Mutating a minibinder against a BON domain-containing protein

Our target was a BON domain-containing protein from Alphaproteobacteria: MTVRADGAILLEGECPVEDSEALVQALQDSPGRVIDWTGATRLHTSVVQVVLLAERQVIGPCGDPFVARWIEPSMVAASVVEG

We started from this minibinder: SEELKKFIEFFINFAKTTKYNLKRFKEKGLSGEVAESIISKLKEFSMSEDMKQWVKNFIKKNKKLFKKDLGLSDEEIEKLEKALEEEIEKIMNN

Every structure and binding outcome described here was predicted by computer, and none was measured.

Let's begin with T17S, in the binder's first helix, where the threonine rested against target S46. This candidate outperformed the starting design in silico and became the running best, the base for further mutations. The serine kept that contact and added a hydrogen bond to the backbone of target S46, while binder T18 gained a backbone hydrogen bond with target Q49. Removing a methyl group may have let the helix settle closer.

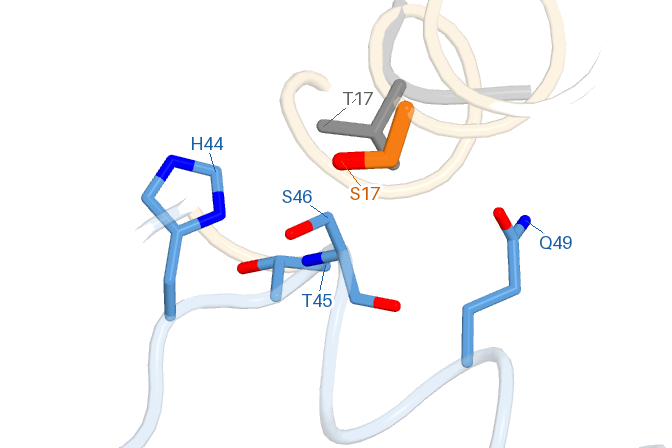
T17S, with the old side chain in gray, the new one in orange, and target H44, T45, S46 and Q49 in blue. Dashes in these pictures mark polar contacts in a single prediction; some don't hold up in repeat predictions, and the text doesn't count them.

Next came E44K, F66L and E85L, in the binder's second, third and fourth helices. Of the old residues, only binder F66 had a steady partner, target W70. By the model, the candidate was more likely to bind than the running best, and all three mutations were carried forward. Binder L66 still lay against target W70, and the other two formed no lasting contact. These contacts did not explain the gain, and we cannot credit any one mutation.

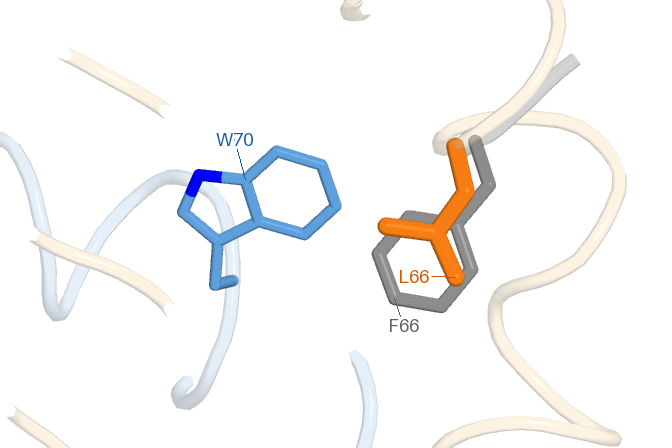
The binder's F66L mutation beside target W70.

F11I changed a first-helix residue that had no regular contact with the target. It outperformed the running best in silico and was kept. The isoleucine stayed off the interface too, but binder E3 now leaned on target W70, binder S17 reached target T45, and binder N62 hydrogen-bonded to the backbone of target W70. Binder F14 lost touch with target L52. The benefit was probably indirect, perhaps through repacking within the binder.

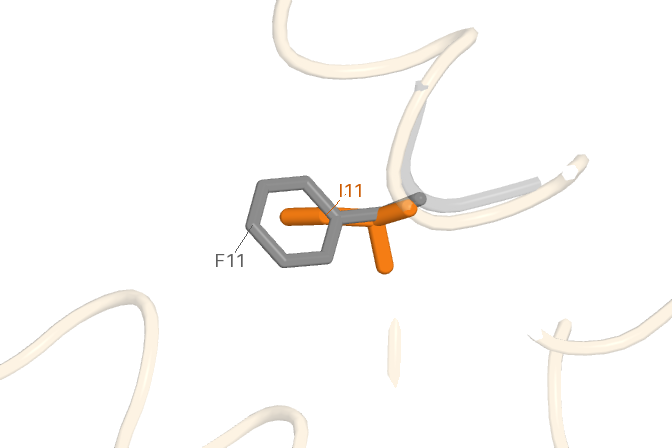
F11I, with no target residue near enough to be drawn.

S31Q lay in the loop between the binder's first two helices, where the serine just grazed target Q28. The model found it about as likely to bind, so the running best stood. Glutamine made the same glancing contact, its extra length apparently finding nothing to hold.

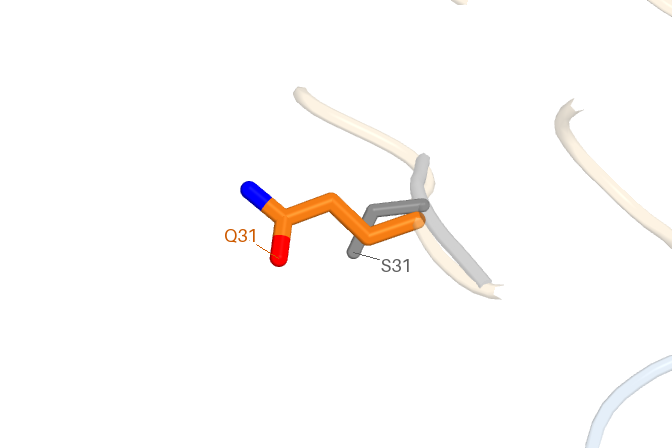
S31Q, with no target residue close enough to appear.

Now consider F25Y. This first-helix phenylalanine nestled among target S20, E21, V24 and V50. The candidate underperformed the running best in silico and was dropped. Tyrosine hydrogen-bonded to target S20 but lost target V50. Binder S17 and N21 also lost their hydrogen bonds to the backbone of target S46, and S17 left target T45. Making room for the hydroxyl may have displaced this stretch of helix.

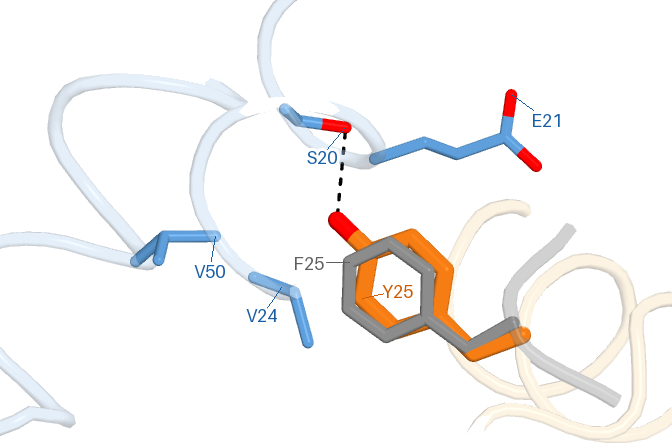
F25Y among target S20, E21, V24 and V50.

E33D shortened a second-helix residue that made a backbone hydrogen bond with target Q28. In silico it roughly matched the running best, which stayed in place. Aspartate preserved the bond, as you might expect of a contact made through the main chain.

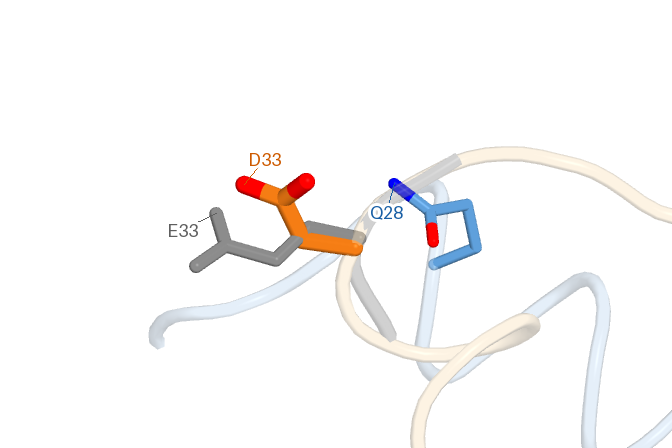
E33D next to target Q28.

Further along that helix, L42F replaced a leucine lying against target Q49 and L53. By the model, this candidate was less likely to bind, and it was set aside. The ring kept both partners and added target V50, but binder S17 lost its contact with target T45 and its hydrogen bond to target S46, and binder T18 lost its backbone bond with target Q49. The extra bulk plausibly nudged the first helix away.

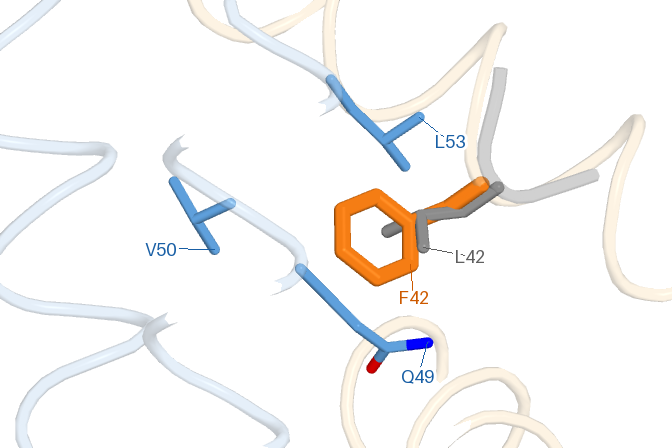
L42F with target Q49, V50 and L53.

Another candidate combined L42F with N13L in the first helix and F45K in the second. Binder L42 had touched target Q49 and L53, N13 target T45, and F45 target L53. It underperformed the running best by a wide margin in silico and was discarded. Binder L13 retained its partner and F42 again reached target V50, but K45 only skimmed target L53. Binder S17 suffered the same losses as before, although binder F14 regained target L52. Losing hydrophobic cover on target L53 may have compounded the cost of L42F, but N13L could also have contributed.

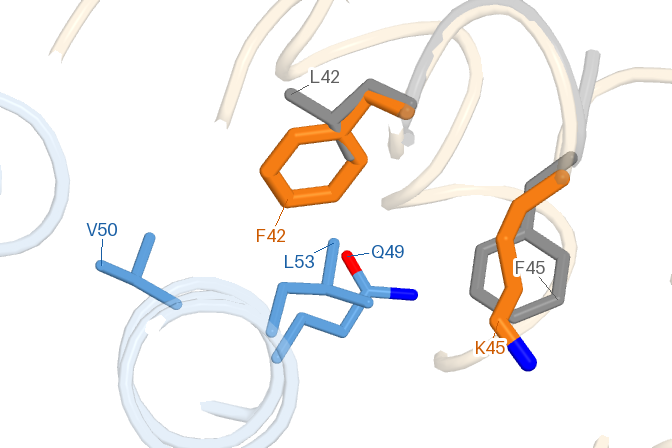
L42F and F45K facing target Q49, V50 and L53.

Then came E3K, T18S and E33Q together. Binder E3, early in the first helix, lay against target R69 and W70, forming a salt bridge with the former and a hydrogen bond with the latter. Binder T18 hydrogen-bonded to target Q49, and binder E33 to target Q28. The candidate performed about level with the running best in silico and was not adopted. The lysine had no stable partner, while binder S18 and Q33 made only backbone bonds. Packing was also lost between binder L42 and target Q49, and between binder D69 and target R69. The lost interactions seemed dispensable, unless the mutations offset one another.

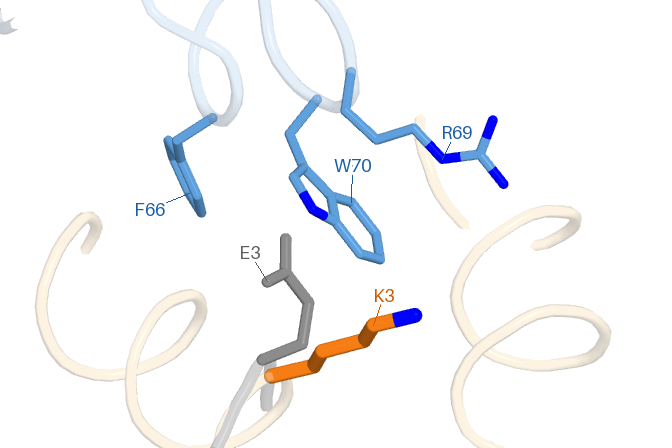
E3K near target F66, R69 and W70.

S17H replaced the first-helix serine that sat against target T45 and S46 and bonded to the latter's backbone. The model rated it less likely to bind, so serine stayed. Histidine touched target H44 instead, while binder T18 lost its backbone bond with target Q49 and binder N21 its bond to target S46. Since serine also outperformed threonine in silico, this spot probably had room for only a small side chain.

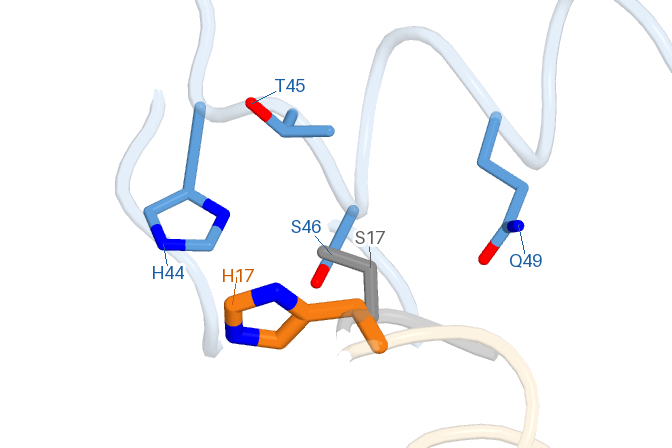
S17H alongside target H44, T45, S46 and Q49.

E33N removed the charge from the second-helix residue whose backbone bonded to target Q28. Predicted binding hardly moved, and the running best was retained. Asparagine made the same bond, suggesting that the charge mattered little.

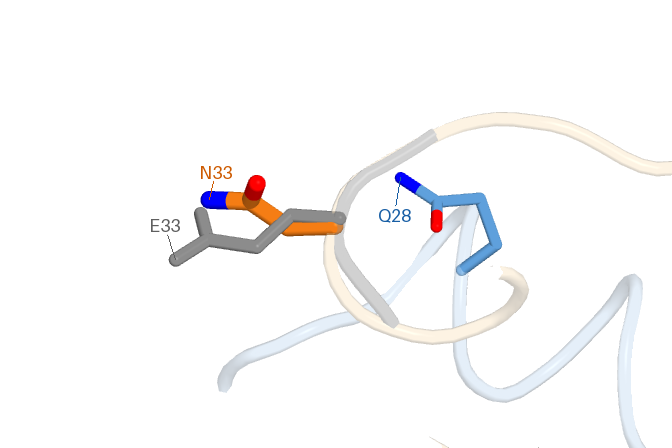
E33N beside target Q28.

In the third helix, L65N put a polar amide in place of a leucine resting on target W70. This candidate was about as likely to bind, by the model, and was not kept. Asparagine still met the tryptophan, so this contact apparently did not require a hydrophobic residue.

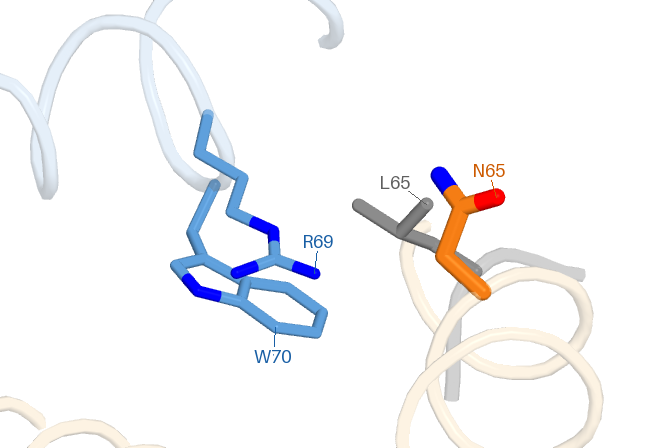
L65N with target R69 and W70.

T18S, I38L and N62V spanned the first three helices. Binder T18 had bonded to target Q49, I38 had touched target V24 and A54, and N62 had lain against target W70 and bonded to its backbone. In silico the result was roughly a tie, leaving the running best unchanged. Serine kept only the backbone bond, leucine traded target A54 for L53, and valine merely brushed target W70 and S74. Binder F58 picked up target S74, while binder L42 lost target Q49. The hydrogen bond from binder N62 thus appeared inessential.

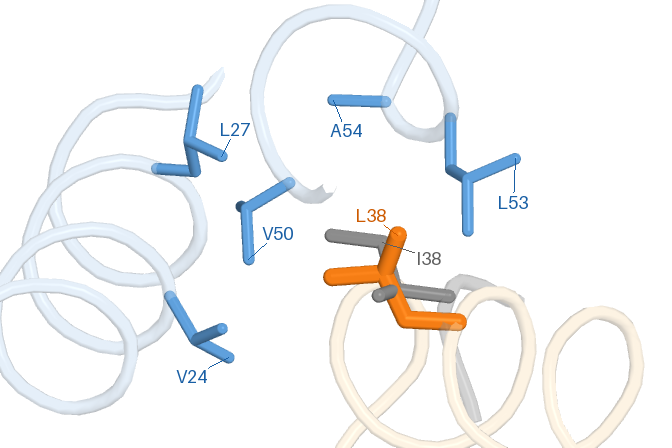
I38L amid target V24, L27, V50, L53 and A54.

E3L, on its own, removed the first-helix glutamate that engaged target R69 and W70. By the model, binding was about as likely as before, and the mutation was not carried forward. Leucine made no lasting contact, and binder D69 stopped packing against target R69. As with E3K, the salt bridge seemed to be worth little, perhaps because water competed for those charges.

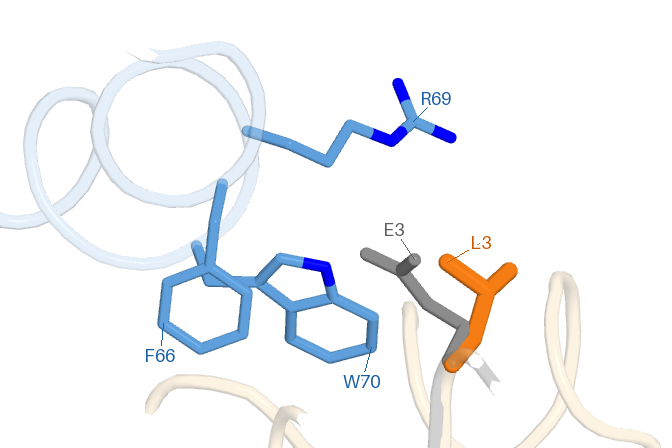
E3L near target F66, R69 and W70.

A35T enlarged a second-helix alanine that made a backbone hydrogen bond with target Q28. It performed much like the running best in silico and did not replace it. Threonine added a side-chain bond to target Q28 and touched target V24, but binder I38 lost its own contact with that valine. Gain and loss may have cancelled.

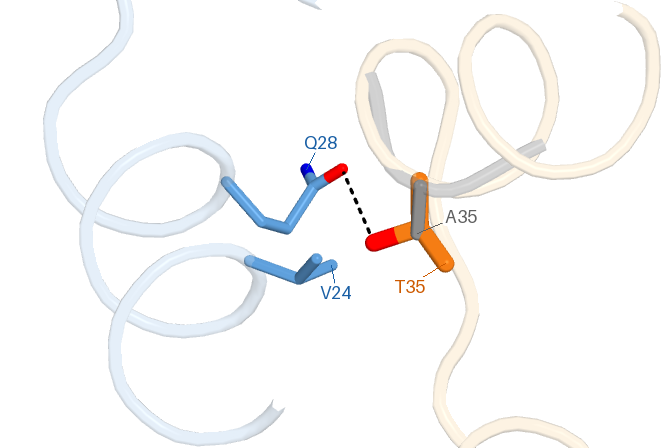
A35T with target V24 and Q28.

Now take K6L and F14L in the first helix, with L65Y in the third. Binder K6 had touched target F66, and binder L65 target W70. Binder F14 had lain across target T45 and Q49, with a backbone hydrogen bond to the latter. This candidate underperformed in silico and was dropped. Binder L6 and Y65 kept their partners, but L14 held only target T45. Binder F45 also lost target L53, and binder N62 its bond to target W70. The smaller side chain at position 14 was a plausible cause, though no candidate isolated it.

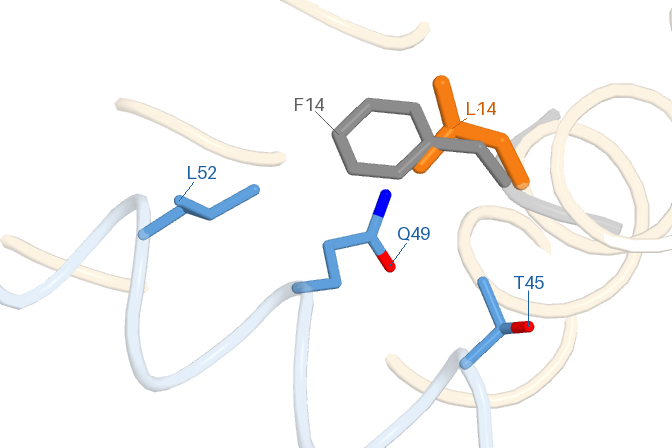
F14L facing target T45, Q49 and L52.

R24I, L30K and F45I altered the first helix, the following loop and the second helix. Binder R24 had formed a salt bridge with target E21, L30 had touched target V24, and F45 target L53. The model judged the candidate about equally likely to bind, so the running best held. Binder I24 made no steady contact, I45 only grazed target Q49 and L53, and binder I38 lost target V24. The new lysine, however, kept target V24, formed a salt bridge with target E21 and hydrogen-bonded to target Q25, possibly making up for those losses.

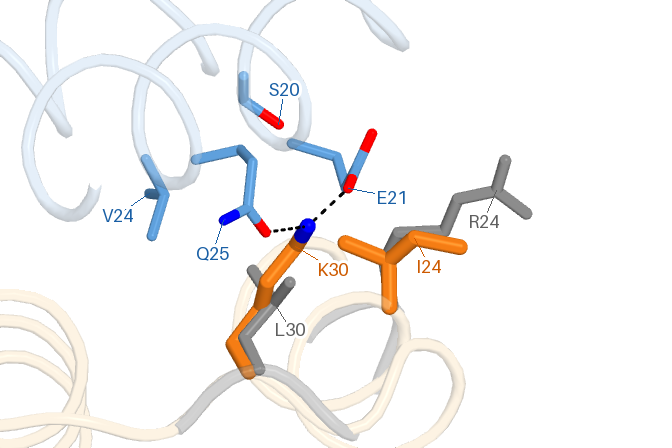
L30K and R24I around target S20, E21, V24 and Q25.

L65M exchanged the third-helix leucine on target W70 for a more flexible side chain. It came out about even with the running best in silico and was not adopted. Methionine touched target R69 as well as W70, but the position seemed as indifferent to this as to asparagine.

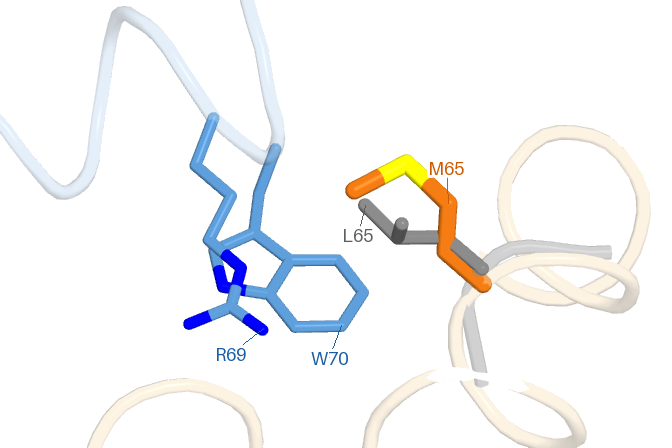
L65M beside target R69 and W70.

The best design overall carried F11I, T17S, E44K, F66L and E85L. By the model, it was far more likely to bind than the starting design, and its interface was predicted with confidence.

Here is its sequence: SEELKKFIEFIINFAKSTKYNLKRFKEKGLSGEVAESIISKLKKFSMSEDMKQWVKNFIKKNKKLLKKDLGLSDEEIEKLEKALLEEIEKIMNN

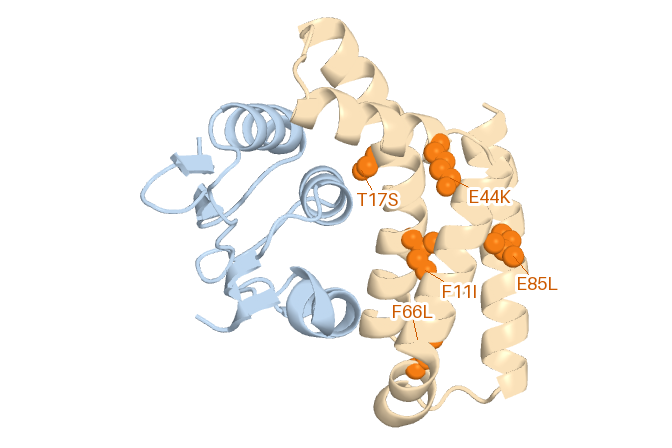
The final complex, with the target in pale blue, the binder in pale orange and the side chains that differ from the start as orange spheres.

So what did this target want? The predictions favored a close fit of the binder's first helix against target T45, S46 and Q49, with a small serine at binder position 17 and hydrogen bonds from positions 18 and 21. Around that polar center they favored phenylalanine at binder position 25, leucine at 42, probably phenylalanine at 14, and isoleucine at 11, off the interface. Binder F10 and the hydrophobic residues around target W70 supplied further packing, though most were never tested alone. Binder positions 3, 31, 33, 35 and 65 tolerated change.

The predictions argued against a larger side chain at binder position 17 or 42 and against a hydroxyl on the ring at 25, and they cast doubt on lysine at 45. S17H, L42F and F25Y each made a new contact, yet each cost hydrogen bonds at that center and underperformed in silico. On this surface, the model favored preserving that close fit over adding contacts around it.